The target is the periplasmic component of an ABC-type metal ion transport system from Lactobacillaceae, also annotated as a surface antigen.

Target sequence: MTYNEGNKDGQLAVLGTTYIQPMGLYSKKYSKLGSIPDGSTLAIANDPAAESRGLKLLASAGLLQLKQHGSNVLVTPQDIKKNPHNYKITTILSTNAPSVLKDNSVAAVAIDNTTAQEAGLNVFKDSIYHEKLEQNTKANVNVIVTTKKNANNATYKKLVKLYHNKAIQKYIQKKFPGKVEVNKSVKYLKN

Its site combines an exposed strand, from about Asn142 to Thr146, with a neighboring helical surface that includes Tyr156, Leu159, Leu162, Ile168 and Tyr171. The binder is a 64-residue minibinder that pairs a short strand with the target's strand and lays its first and third helices on the helical surface.

Starting binder: MKKKKKKKKKLKKFFKQLKEDVKAGKIFLYTAEEAKNPKYKRKKNRDIMLEIILHMMFLEEKEE

Folding the sequences together gives this model.
Amino acid sequence: MTYNEGNKDGQLAVLGTTYIQPMGLYSKKYSKLGSIPDGSTLAIANDPAAESRGLKLLASAGLLQLKQHGSNVLVTPQDIKKNPHNYKITTILSTNAPSVLKDNSVAAVAIDNTTAQEAGLNVFKDSIYHEKLEQNTKANVNVIVTTKKNANNATYKKLVKLYHNKAIQKYIQKKFPGKVEVNKSVKYLKN
Amino acid sequence: MKKKKKKKKKLKKFFKQLKEDVKAGKIFLYTAEEAKNPKYKRKKNRDIMLEIILHMMFLEEKEE
């Protein structure tokens, strides 16, 4: 199955799923969600997709409520229905998130797992809350991709199978605890 | 034994070819969203995780 539209450099083919990485909410000052004072500043990413993901993370954590939305709809701060703790939501560049985490004026920062790992953070040990595997996170599943002309390459098909090998997965979970295995058909991703 | 040596040689060729193809940009690791919209292709489309996967495949060969 191909997911390409309008690509002049060649169509791409998805060969299989690999992992999903949860976004985490991190705080230098607070170890529990309930300890975050009313009126505190919470930071999320400023690009539209990561901003929406950050807002959905805060809503999933129970820190605010979002208006009803479809699972694939990008949300903005205008979609906040209730903010009972009067949190101030600020947006930042994703790459600055580890530095903002050290800023005493920011109570918590939503950080994507790639950025968090580069800064030495473990999302399962160091975050005060992180995304759960839910149907609305399918867009963030990582996939092995090649060109359409290479889609039947036996080496690439074997790579997909080997990624899901039990011994390899045990090593990945030890080395990269934030990379949660997704072993599904590409059809699973269509919706 | 003859079968075991032939299997090791085949595995070495497999990993060597795959490593070359990753370096040549023939295989990528994208999110499902990025794969739908290839114009969002990142400059680092050779994700460090794909290289780590390849190193782990070498470790599996070694443990045999």

All structures and binding effects described here come from prediction, not from laboratory experiments. Each trial is made on, and compared with, the best design so far, called the parent.

## Trial 1

D21N/L29R is disfavored by the calculation. Binder Asn21 keeps the hydrogen bond to target Tyr156. Binder Arg29 adds hydrogen bonds to target Tyr19 and Asn142 but gives up leucine's packing on Thr18 and Ile144. A charge may suit this partly nonpolar spot poorly, though neither substitution is tested alone.

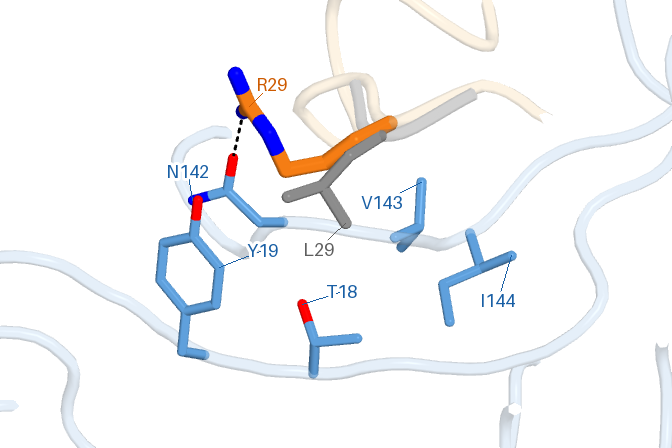
L29R beside target Thr18, Tyr19, Asn142 and Ile144, with the old side chain gray, the new one orange and target residues blue. Only one of the repeated predictions is pictured each time, with dashes for its possible hydrogen bonds; the discussion ignores those that don't recur across predictions.

## Trial 2

L29I/A35L leaves predicted affinity about the same. Binder Ile29 retains only target Asn142 of leucine's four partners, while binder Leu35 reaches target Tyr3 and Val145, beyond alanine's grasp. The effects may cancel, or both may be small.

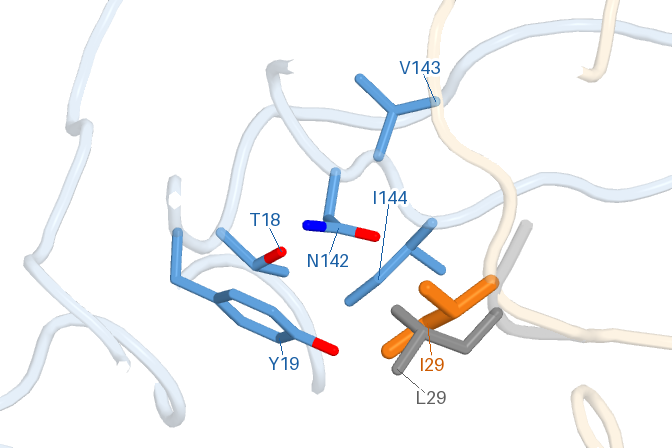
L29I with target Thr18, Tyr19, Asn142 and Ile144.

## Trial 3

With F14Q/D21M, predicted affinity decreases. Binder Phe14 rests on target Thr155, Lys158 and Leu162, whereas glutamine only grazes Lys158. Binder Met21 still lies against target Tyr156 but lacks aspartate's hydrogen bond. Either change, or their combination, could be responsible.

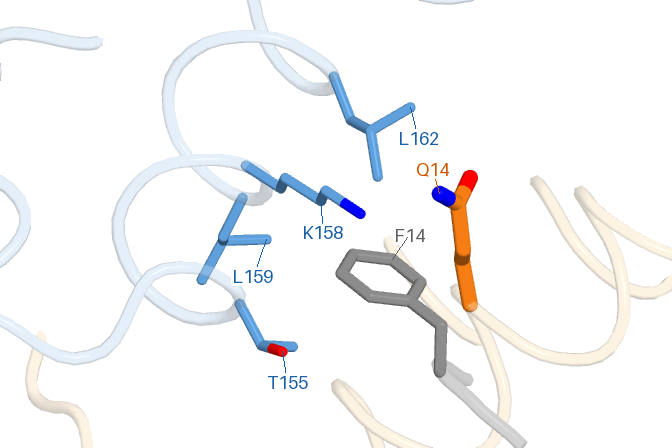
F14Q with target Thr155, Lys158 and Leu162.

## Trial 4

L29K/A35P gives a predicted loss. Like arginine, binder Lys29 hydrogen-bonds to target Tyr19 and Asn142 and leaves Thr18 and Ile144. Binder Pro35 makes no lasting contact and may distort its helix; the pose shifts, and binder Ala32 loses its backbone bond to target Val141. Since isoleucine sheds packing at position 29 with no net cost, charge is the likelier problem there.

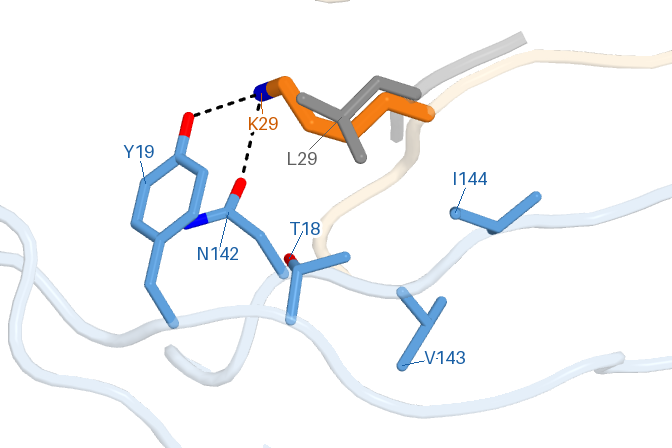
L29K with target Thr18, Tyr19, Asn142 and Ile144.

## Trial 5

D21L/Y30W is strongly disfavored by the calculation. In the parent, binder Asp21 hydrogen-bonds to target Tyr156, and binder Tyr30 pairs with target Val143 while covering Leu12 and Val145. Tryptophan may be too bulky here, but the variant cannot be placed reliably, so its contacts offer no explanation.

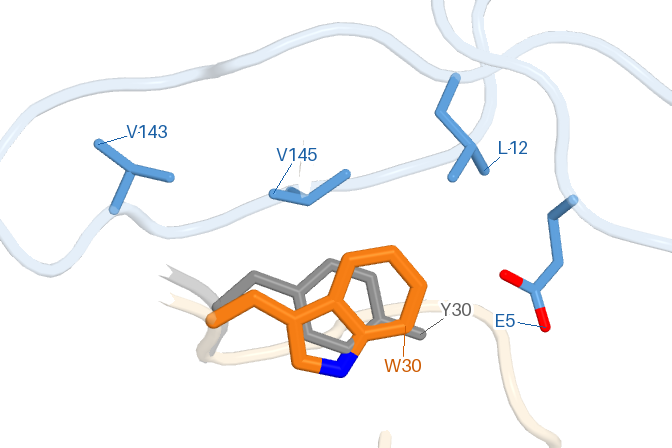
Y30W with target Leu12, Val143 and Val145.

## Trial 6

Predicted affinity is essentially unchanged by E33Q/M49V. Binder Gln33 keeps the backbone bond to target Ala139 and adds a hydrogen bond to the Asn72 backbone. Binder Val49 is too short for methionine's packing on target Tyr19, Ile172 and Lys179, which suggests that this packing is dispensable or compensated.

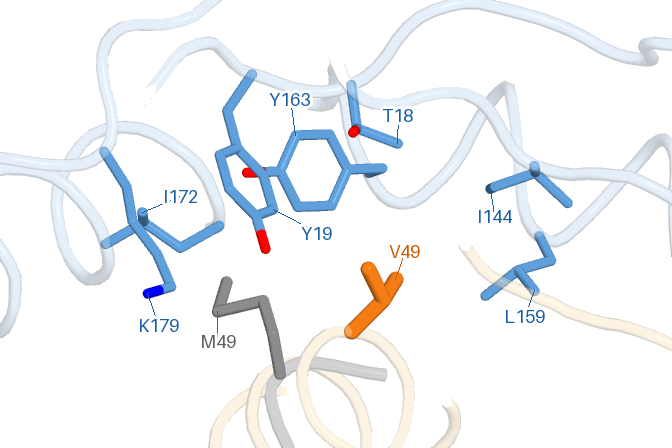
M49V with target Tyr19, Ile172 and Lys179.

## Trial 7

F15L/F28M brings neither a predicted gain nor a loss. Binder position 15 only brushes target Leu162 with either side chain. Binder Met28 preserves both the backbone pairing and the packing with target Val145, so an aromatic ring appears unnecessary there.

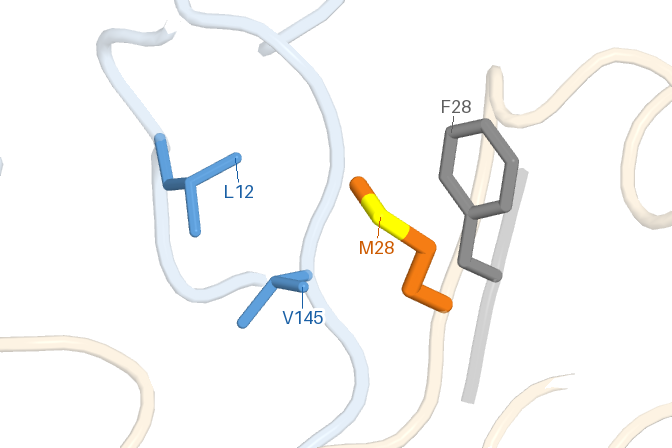
F28M with target Leu12 and Val145.

## Trial 8

The calculation rates E33I/M57L level with the parent. Binder Ile33 keeps the backbone bond to target Ala139, which does not require a particular side chain, and also touches Asn72. Binder Leu57 loses methionine's contact with target Leu162, at no evident net cost.

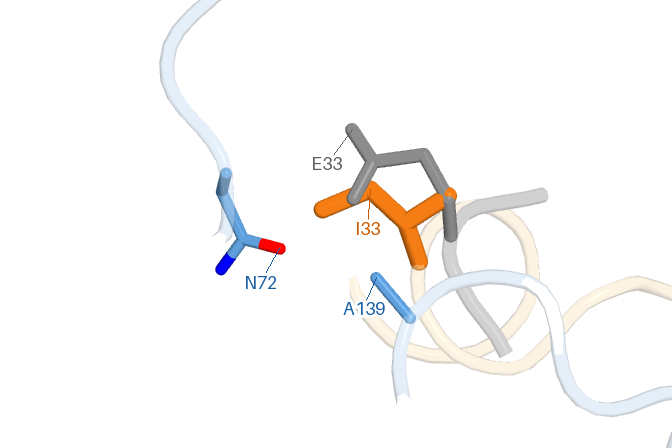
E33I with target Asn72 and Ala139.

## Trial 9

A35L/K36E has no appreciable effect on predicted affinity. Binder Leu35 picks up target Tyr3 as binder Glu36 largely lets go of it, so one contact may replace the other. The pose shifts, and binder Leu59 leaves target Tyr171.

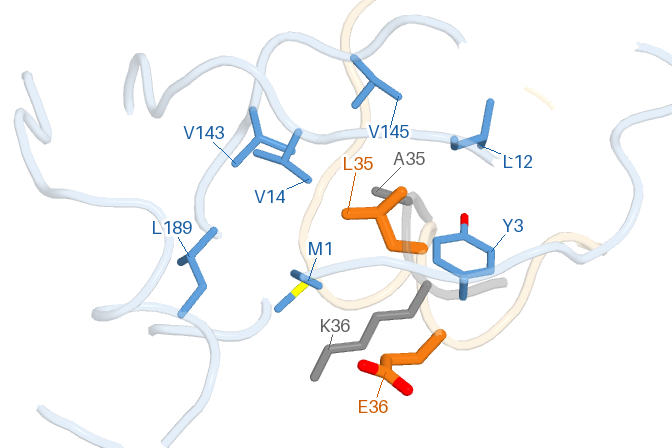
A35L/K36E with target Tyr3, Val14, Val143 and Val145.

## Trial 10

For F14L/D21R, predicted affinity holds steady. Binder Leu14 keeps target Thr155 and Lys158 but loses Leu162. Binder Arg21 leans on target Tyr156 without a hydrogen bond, so the loss of that bond alone is unlikely to explain trials 3 and 5.

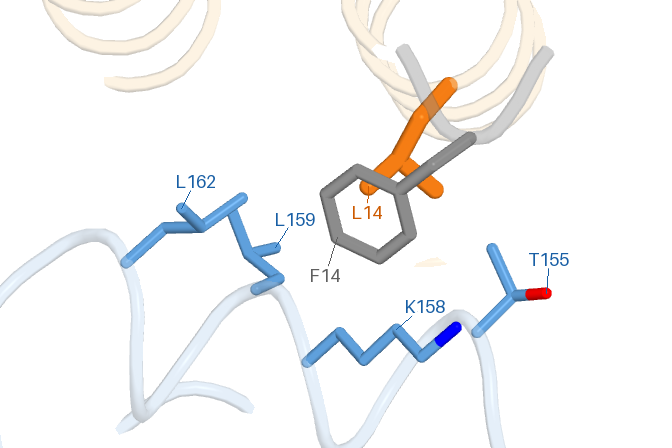
F14L with target Thr155, Lys158 and Leu162.

## Trial 11

F14A/K26L is about neutral in the calculation. Binder Leu26 retains the backbone hydrogen bond to target Thr146. Binder Ala14 gives up nearly all of phenylalanine's packing, and the pose shifts. Lost bulk at position 14 therefore seems insufficient to explain trial 3, where glutamine's polarity or the accompanying methionine may matter.

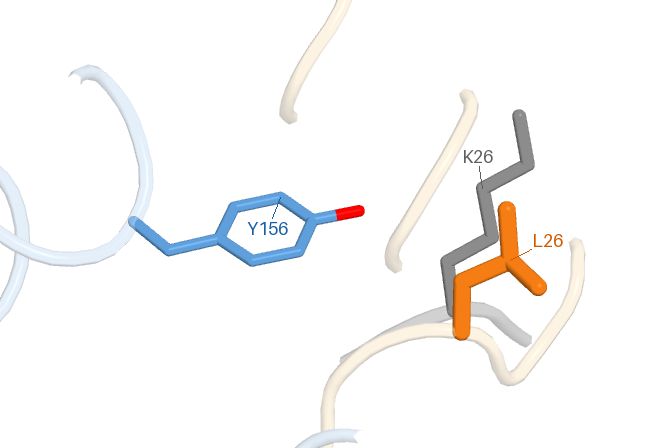
K26L near target Tyr156.

## Trial 12

E33K/P38G makes little difference to predicted affinity. Despite the charge reversal, binder Lys33 meets target Ala139 as glutamate does, again pointing to a backbone role. Binder Gly38 exchanges proline's faint contact with target Leu12 for a backbone hydrogen bond to Asn7, without apparent benefit.

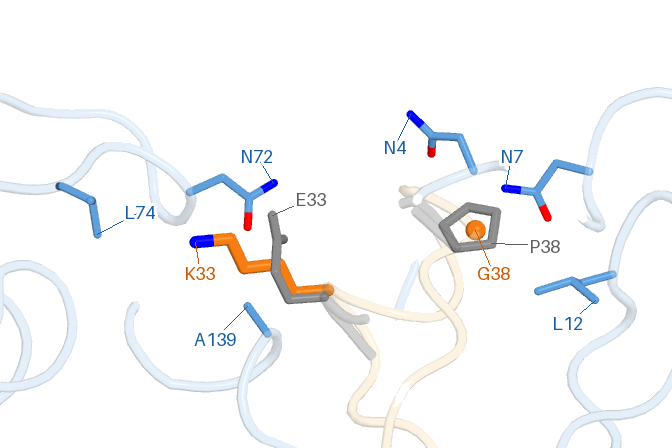
E33K/P38G with target Asn7, Leu12 and Ala139.

## Trial 13

With K26E/E51D, predicted affinity increases. Binder Glu26 keeps the backbone bond to target Thr146 and adds a hydrogen bond to Asn150. Binder Glu51 has no lasting contact, but the shorter aspartate hydrogen-bonds to target Tyr171, forms a salt bridge with Lys175 and touches Phe176. Both acids find polar partners, and either could supply the gain. This design becomes the parent.

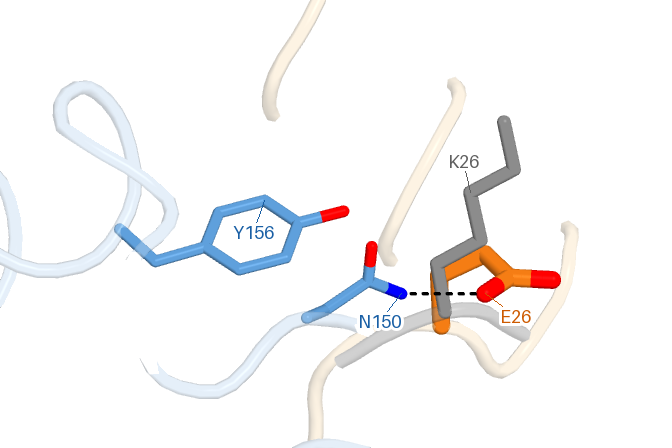
K26E with target Asn150 and Tyr156.

## Trial 14

E26Y/R42H is predicted to destabilize the complex. Binder Tyr26 retains the backbone bond to target Thr146 but loses the hydrogen bond to Asn150. Binder position 42 has no steady contact before or after, so the result suggests, without proving, that Glu26 contributes.

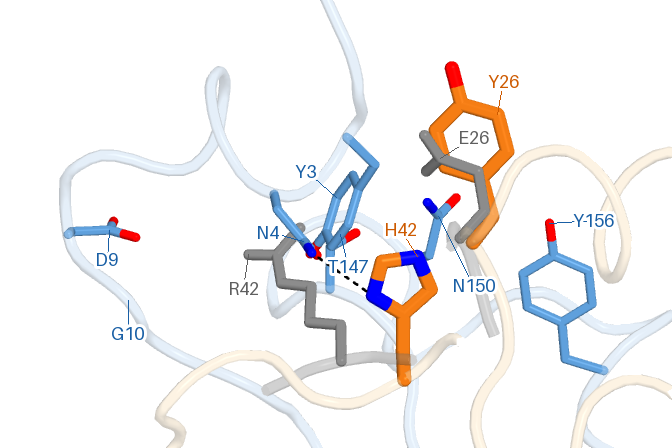
E26Y/R42H with target Asp9, Thr147, Asn150 and Tyr156.

## Trial 15

The calculation disfavors F28K/E33V. Binder Lys28 still pairs with the target Val145 backbone but loses phenylalanine's packing on Leu12 and Val145. Binder Val33 keeps target Ala139 and adds Leu74. Because position 33 has tolerated varied side chains, the likelier cause is a charge replacing nonpolar cover at position 28.

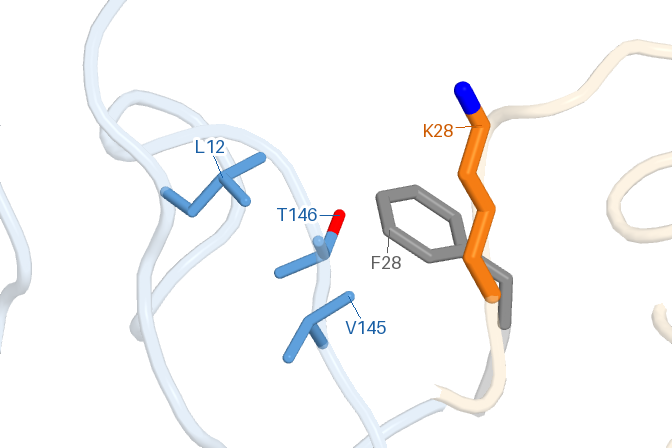
F28K with target Leu12, Val145 and Thr146.

## Trial 16

K36M/H55F is predicted to stabilize the complex. Binder Met36 lies against target Tyr3, as lysine does. Binder His55 packs only on target Tyr171, whereas phenylalanine settles among Leu159, Leu162, Tyr163, Ile168 and Ile172, a hydrophobic pocket well suited to a nonpolar ring.

The pose shifts too: binder Arg46 gains a salt bridge with target Glu118, and binder Asp47 hydrogen-bonds to target Gln21 and Thr114. Phe55 is the plausible driver, although it is not tested alone. Both substitutions are carried into the new parent.

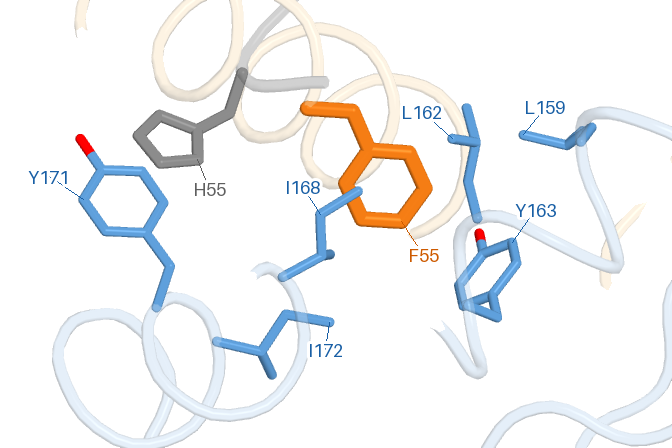
H55F with target Leu159, Leu162, Tyr163, Ile168, Tyr171 and Ile172.

## Trial 17

F28M/Y30I leaves predicted affinity near the parent's, and is not retained. Binder Met28 and Ile30 keep their backbone bonds to target Val145 and Val143, respectively, and both still pack on Val145. Moderately sized nonpolar side chains appear sufficient on this face of the strand.

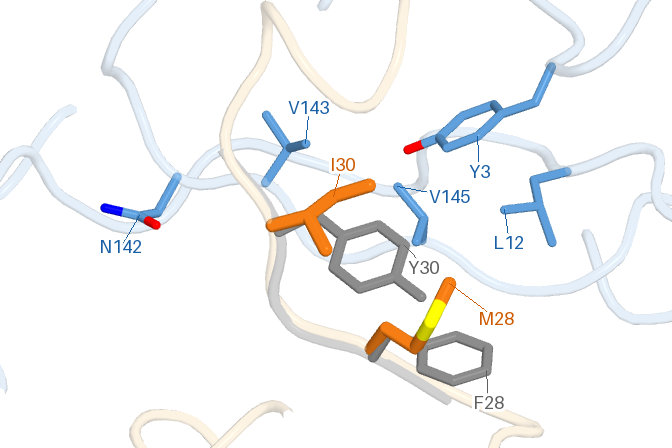
F28M/Y30I with target Leu12, Val143 and Val145.

## The resulting design

The best design is that of trial 16, carrying K26E/K36M/E51D/H55F. Its modelled interface is confident, and its predicted affinity is far above that of the starting binder.

Final binder: MKKKKKKKKKLKKFFKQLKEDVKAGEIFLYTAEEAMNPKYKRKKNRDIMLDIILFMMFLEEKEE

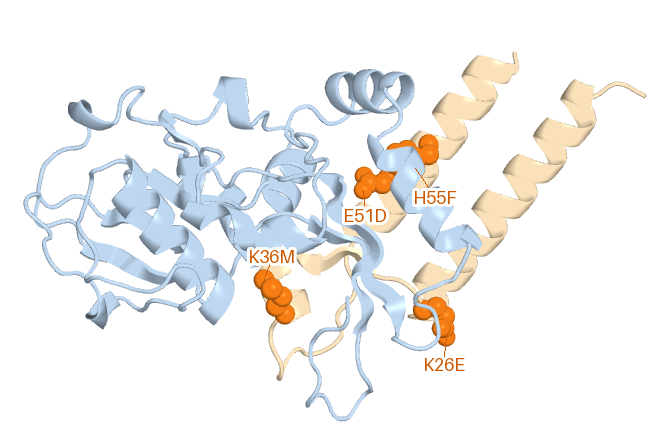
The whole final complex, with the target pale blue, the binder pale orange and side chains that differ from the start as orange spheres.

## What the predictions favor

The predictions favor a binder that pairs with the target's exposed strand and fills the hydrophobic pocket beside it. Binder positions 26, 28, 30, 32 and 33 supply backbone bonds to target Thr146, Val145, Val143, Val141 and Ala139. Nonpolar side chains suit the strand: phenylalanine or methionine at 28, leucine or isoleucine at 29, and isoleucine as well as tyrosine at 30. Position 33 accepts varied chemistry.

On the helical surface, the favored design places binder Phe55 among target Leu159, Leu162, Tyr163, Ile168 and Ile172, with binder Leu18, Leu54 and Phe58 packing nearby. Acids serve where polar partners are available. Binder Glu26 meets target Asn150, and in the final pose binder Asp51 has moved to target Tyr19, Tyr163 and Lys179, sharing that lysine with binder Asp47.

The calculations argue against positive charge at binder positions 28 and 29, even where it adds hydrogen bonds, and against replacing Glu26 with tyrosine. Glutamine at 14, tryptophan at 30 and proline at 35 also warrant caution. Since every trial changes two residues, these assignments to single positions remain inferences.